Designing a minibinder against YhbY

The target is YhbY from Desulfobacterales, an RNA-binding protein involved in ribosome assembly. The binding site spans an exposed strand, the loop after it and neighbouring helices.

Target sequence: MEKLKGFEKKYLRGLAHGRKPLVLIGQKGVTPALFKAIDAALDTHELIKIKFNDFKEKDQKAAACDDIETQTGAVLVGTIGHMAIFYRPQADPDRRKIIIPGRPAKKNLSNI

Starting binder, 69 residues: GNDDTANFSDEEYDKGLAVVKKYVSKEMVKRYSEPELFFLIYSILSKLYPKEKDVDDLAYYVLLELKSQ

In silico complex, binder last:
């Protein structure tokens, strides 16, 4: 998939605002079990919110987000307070649930 | 670039929420529709952060917080 443009990240943040956070991350960061949960949530939803609870240091959230991007291949599209929004489309374009405007669509009615 | 990803720190969010609460009461949250609340919150936050991009993203999360209380 092509790199997301700023407008496309903005569109994805708009879709995410009505969604509930699916993963809660505590003070000690992202454990191996949490990486598995994040990966599964991305497989199911392609666009998820993660809530960071009880982070004491400013850099800890940024480091966790970098680790999530590296380990899962998801793209961070925004952080707003305790929330972070991640996007990872299905590898197969025909299985994608989210259609980004201006990109080729395969099956409009079968998505989300 | 920097414009691709919205980033509002915990401090920016907490300050924004506190300022909005000075003008938006719990009774207003109960009475107003979501679009009315969003417009009011967005207007307040735009004045607080007049040079920030993506203040609408911040406003949505402040709205969600107010409705959860």
């Amino acid at each position: 998939m092509e790199k997301l443009k700023g407008f496309e990240k903005k569109y994805l943040r708009g879709l995410a605002h009505g969604r509930k956070p699916l993963v809660l991350i505590g003070q000690k960061g992202v454990t191996p079990a949490l990486f598995k949960a994040i990966d599964a949530a991305l497989d199911t939803h392609e666009l998820i919110k993660i809530k960071f609870n009880d982070f004491k240091e400013k850099d800890q959230k940024a480091a966790a987000c970098d680790d999530i991007e590296t380990q899962t291949g998801a793209v961070l599209v925004g952080t707003i307070g305790h929330m972070a929004i991640f996007y990872r489309p299905q590898a197969d374009p025909d299985r994608r649930k989210i259609i980004i405007p201006g990109r080729p669509a395969k099956k409009n009615l079968s998505n989300i | 670039g920097n414009d691709d990803t919205a980033n509002f720190s915990d401090e920016e969010y907490d300050k924004g929420l506190a300022v909005v609460k000075k003008y938006v009461s719990k009774e207003m949250v109960k009475r107003y529709s979501e679009p009315e609340l969003f417009f009011l919150i967005y207007s307040i936050l735009s004045k607080l952060y007049p040079k920030e991009k993506d203040v609408d993203d911040l406003a949505y999360y402040v709205l969600l917080e107010l409705k959860s209380q």

On the target, K9, K10, R13 and H17 form a basic helical surface, while the strand from L76 to I80 leads into G81 and H82. All structures and outcomes here are computed, and none is confirmed by experiment. Each variant is built on and compared with the reference, the best design so far.

1. Problem: What does T5Y+F8T+Y61R do to the starting binder? Solution: Predicted binding is far weaker, with no reliable placement on the target. In the reference, binder T5 lies against target L76 and V77, while binder F8 and Y61 cover target I80. Arginine may be repelled by target K49, but the three effects cannot be separated.

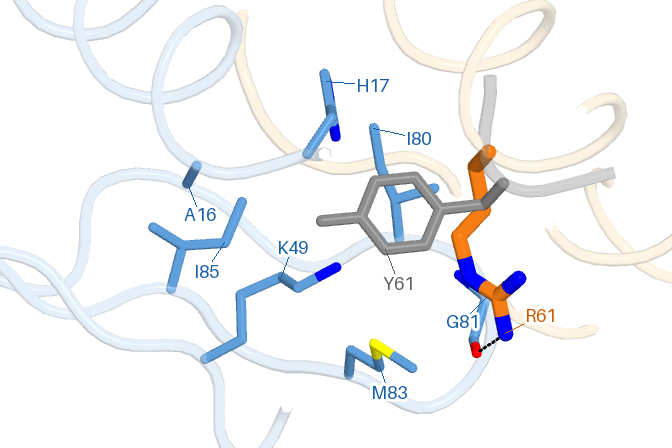
Y61R near target H17, K49 and I80, with the old side chain gray, the new one orange and target residues blue. Here and below, any dashes link polar atoms that lie close in one sampled model; only those that persist from model to model count as bonds in the text.

2. Problem: How does D57P, in binder helix 4, fare? Solution: It is predicted to be very harmful. Binder D57 forms salt bridges with target K10 and R13 and a hydrogen bond with target H17. Proline removes the charge and may distort the helix, which could explain why no dependable complex emerges.

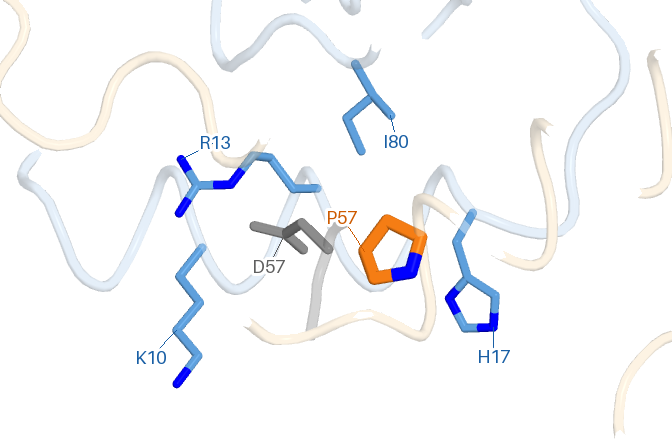
D57P beside target K10, R13, H17 and I80.

3. Problem: What follows from N7Q+E11P+Y13E? Solution: Predicted binding is greatly reduced, and the binder's position becomes uncertain. Originally, binder N7 hydrogen-bonds to target T79 and binder Y13 rests on target G81. Binder E11 has no lasting contact, though proline there might disturb helix 1.

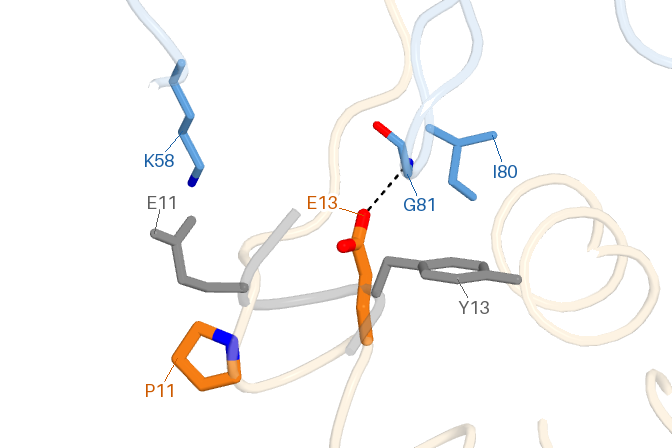
Y13E and E11P with target K58, I80 and G81.

4. Problem: Does E11K+L58M change binding? Solution: The pair is predicted to diminish it, leaving no trustworthy binding mode. Binder E11 has no steady partner and L58 only grazes target I80, so the contacts do not explain the loss.

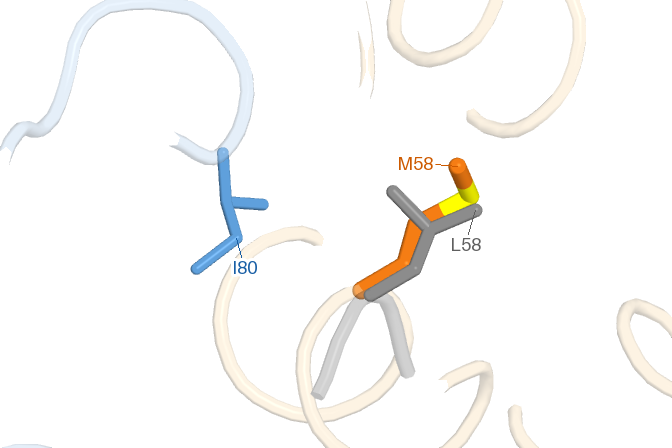
L58M next to target I80.

5. Problem: What is the effect of S9N+Y60K+L64R? Solution: Predicted binding is much weaker. In the reference, binder S9 brushes target G81, Y60 leans on target H17, and L64 lightly touches target H17 and K49. The variant cannot be placed reliably, perhaps because it brings positive charges toward an already basic surface.

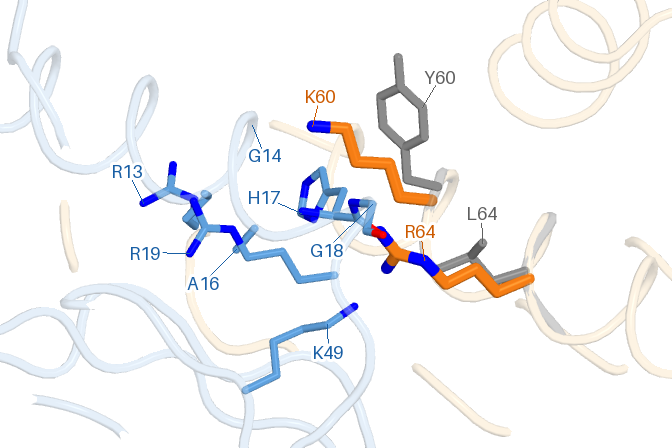
Y60K and L64R, overlaid on the reference pose, near target R13, H17, R19 and K49.

6. Problem: How does D4E+T5V+L58I compare with the reference? Solution: It is predicted to be strongly harmful, with no clear docking. Binder loop residue D4 contacts target G6 and R13, and L58 sits at the edge of target I80. Valine lacks the hydroxyl of binder T5, which hydrogen-bonds to target K9, so that is one possible cause.

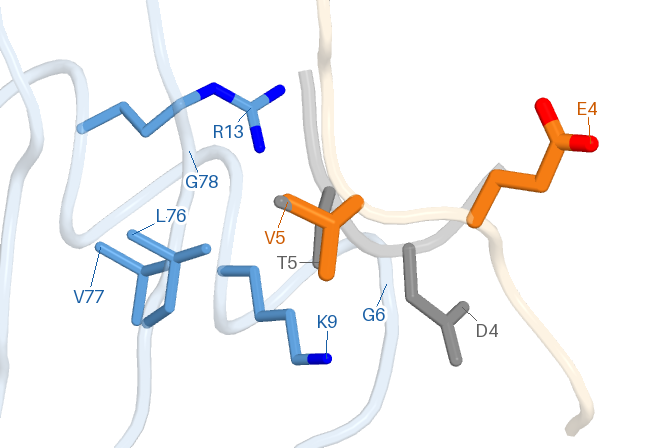
T5V and D4E among target G6, K9, R13, L76 and V77.

7. Problem: What happens with D4Q+F8Y? Solution: Predicted binding is reduced. Binder Y8 keeps the backbone hydrogen bonds to target T79 and G81 and the packing against I80, whereas binder Q4 only skims target G6, K9 and R13. The looser, less acidic loop may be responsible, though the added hydroxyl could also matter.

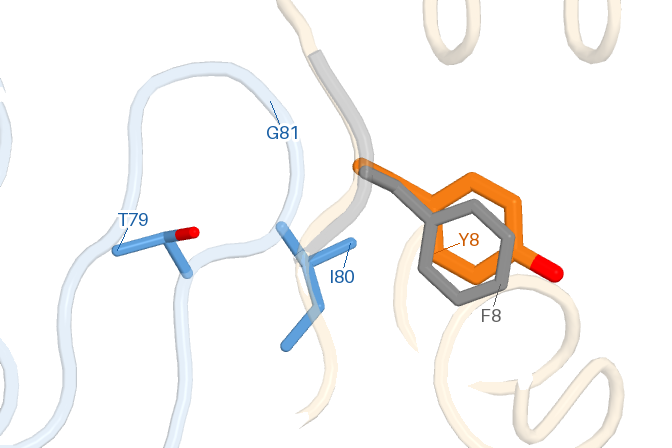
F8Y alongside target T79, I80 and G81.

8. Problem: What does D57Y do in helix 4? Solution: It is predicted to diminish binding sharply, and the arrangement of the complex is unresolved. Tyrosine, like proline, cannot form salt bridges with target K10 and R13. Both results suggest that this position needs a small acidic side chain.

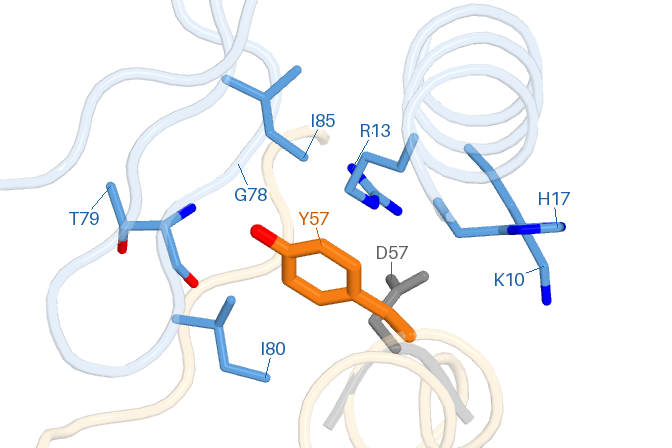
D57Y with target K10, R13, H17 and I80.

9. Problem: How does the binder respond to D4Y+D56F? Solution: Predicted binding is far weaker, without a credible bound structure. Aromatic rings replace binder D4, which meets target G6 and R13, and binder D56, which pairs with target K10. Losing negative charge beside this basic helix is a likely cost.

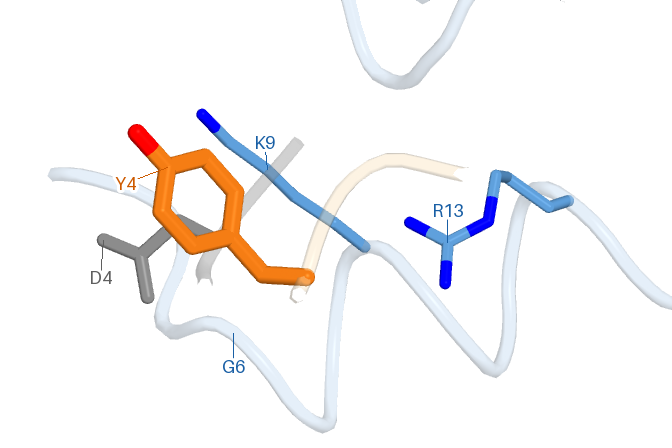
D4Y near target G6, K9 and R13.

10. Problem: What comes of A6W+Y13M? Solution: The combination is predicted to be very harmful, and its placement is doubtful. Binder A6 pairs its backbone with target T79 and tucks against target R13, where tryptophan may be too bulky. Methionine also replaces the binder ring that lies on target G81.

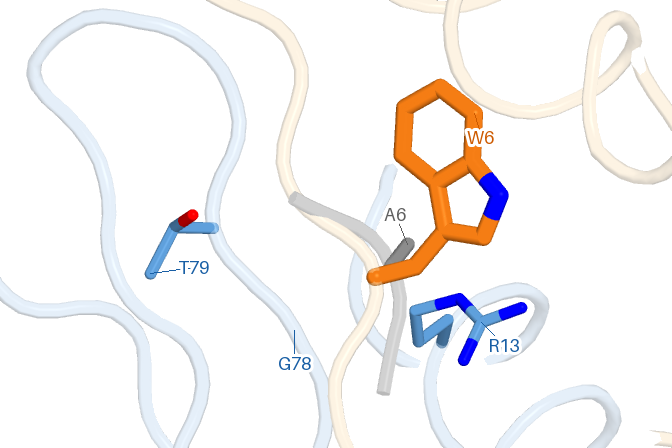
A6W beside target R13, G78 and T79.

11. Problem: What does Y60W+L64N do in helix 4? Solution: It is predicted to boost binding and becomes the reference. Binder W60 still lies against target H17, and N64 hydrogen-bonds to that residue's backbone, which a leucine side chain cannot do. Elsewhere, binder D14 and Y61 gain hydrogen bonds to target H82 and the R13 backbone, respectively, while binder D57 loses touch with target H17. The new bonds may explain the gain, but neither substitution is tested alone.

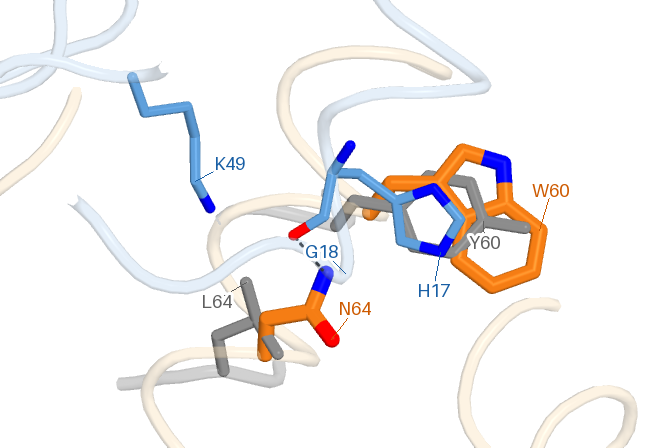
L64N and Y60W around target H17, G18 and K49.

12. Problem: How does W60R+Y61F+N64M compare with this reference? Solution: Predicted binding is essentially unchanged, so the reference stays. All three new residues contact target H17; binder F61 also reaches target M83, and M64 reaches target G18. Extra packing may offset the hydrogen bonds lost at binder positions 61 and 64.

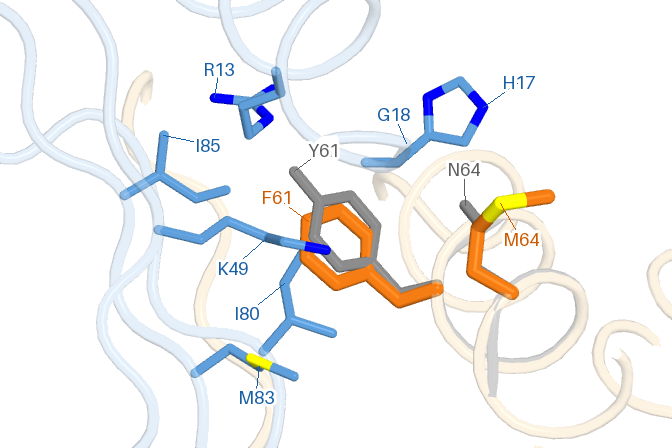
Y61F and N64M with target H17, G18, K49, I80 and M83.

13. Problem: What about A6R+F8M, in the binder's strand? Solution: Predicted binding is weaker. Backbone pairing with target T79 and G81 survives, but binder M8 does not cover target I80, and binder D57 no longer presses against target R13. Losing the ring, or placing a positive charge by target R13, could be the cause.

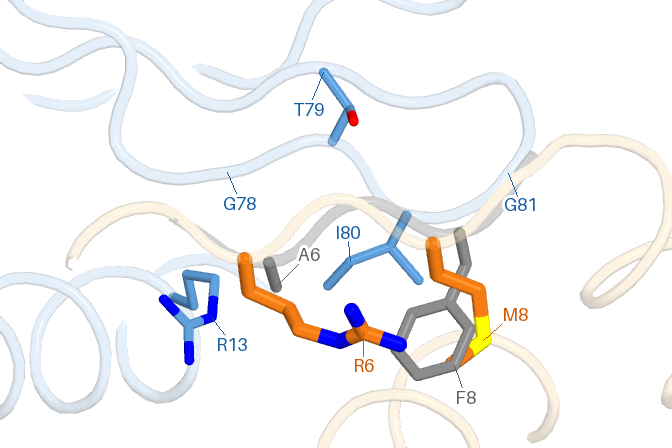
A6R and F8M along target R13, T79, I80 and G81.

14. Problem: What does Y61V do by itself? Solution: Predicted binding is improved, and the substitution is carried forward. Binder Y61 hydrogen-bonds with target R13 and H17 and packs widely, whereas valine touches only target I80. Binder D57 regains its hydrogen bond and packing with target H17, and binder Y13 shifts from target I80 to H82. The smaller side chain may let helix 4 settle more comfortably.

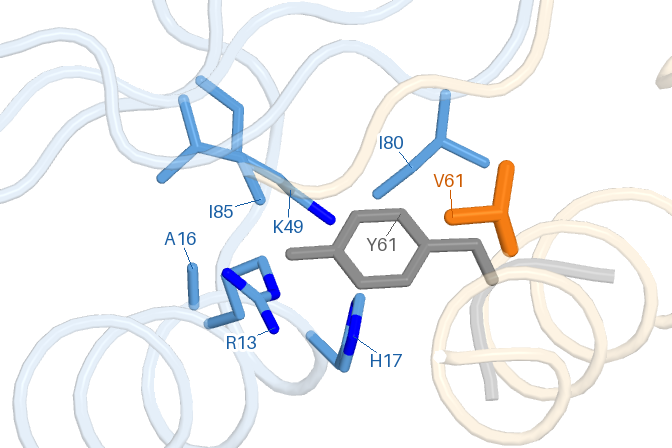
Y61V amid target R13, H17, K49, I80 and I85.

15. Problem: What results from A6E+L58K+N64K? Solution: It is predicted to diminish binding greatly, with no convincing fit. Charges replace binder A6 in the paired strand, L58 near the nonpolar target I80, and N64 at the backbone of target H17. The lysines may suit this basic site poorly, but no single cause is isolated.

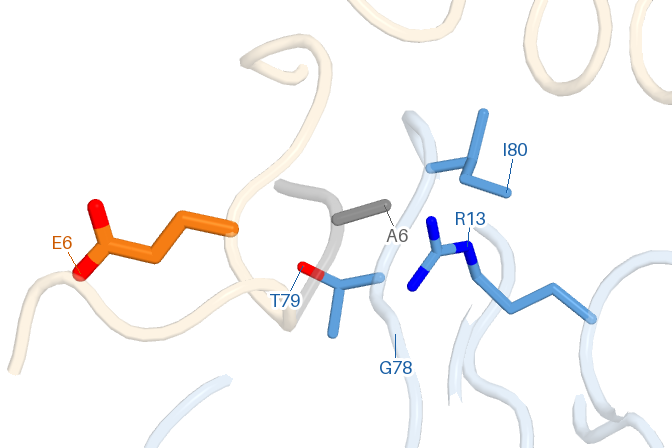
A6E near target R13, G78, T79 and I80.

16. Problem: How does N7D+D10N+S68E fare? Solution: It is predicted to be helpful and becomes the reference. Binder D7 keeps the hydrogen bond to target T79. Binder N10 stays against target H82 and exchanges a salt bridge with target K61 for a hydrogen bond, while binder E68 has no stable contact. These contacts do not explain the gain, although a more negative net charge may contribute.

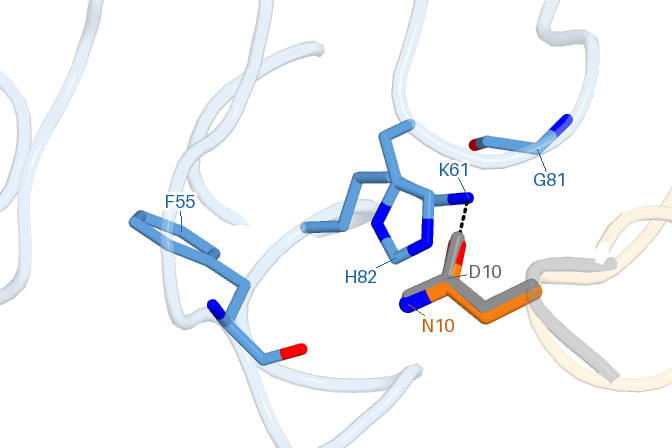
D10N beside target F55, K61, G81 and H82.

The best design overall carries N7D+D10N+Y60W+Y61V+L64N+S68E. Its predicted binding is far stronger than that of the starting binder, and its interface is modelled with confidence.

Final sequence: GNDDTADFSNEEYDKGLAVVKKYVSKEMVKRYSEPELFFLIYSILSKLYPKEKDVDDLAWVVLNELKEQ

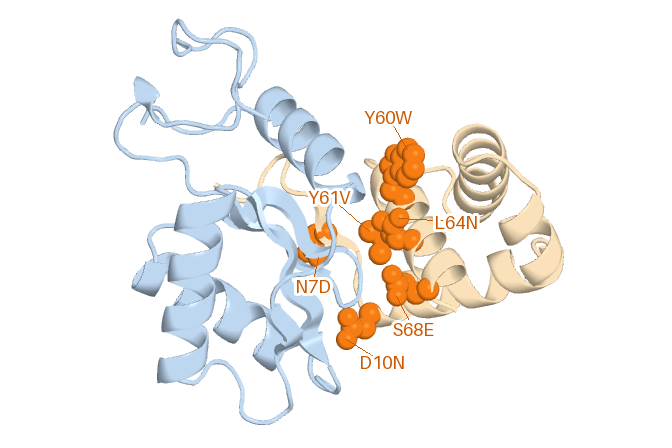
The final complex, with the target pale blue, the binder pale orange and side chains that differ from the start as orange spheres.

The predictions favour a short binder strand whose positions 6 and 8 pair with the backbone of target T79 and G81. Alanine at 6 and phenylalanine at 8 suit this strand, with a hydrogen-bonding side chain between them and D4 and T5 in the preceding loop. Acidic binder residues D54, D56 and D57 complement the patch formed by target K10 and R13, with the clearest evidence for D57.

In binder helix 4, the predictions prefer a small nonpolar valine to tyrosine at 61, against target I80. W60 with N64 suits target H17, although other side chains can serve there. Binder N10, Y13 and D14 supply polar and aromatic contacts around target H82. Replacing D57 is best avoided. Judging from combined substitutions, so are helical prolines, bulky or charged residues at binder position 6, and several added positive charges facing the basic site.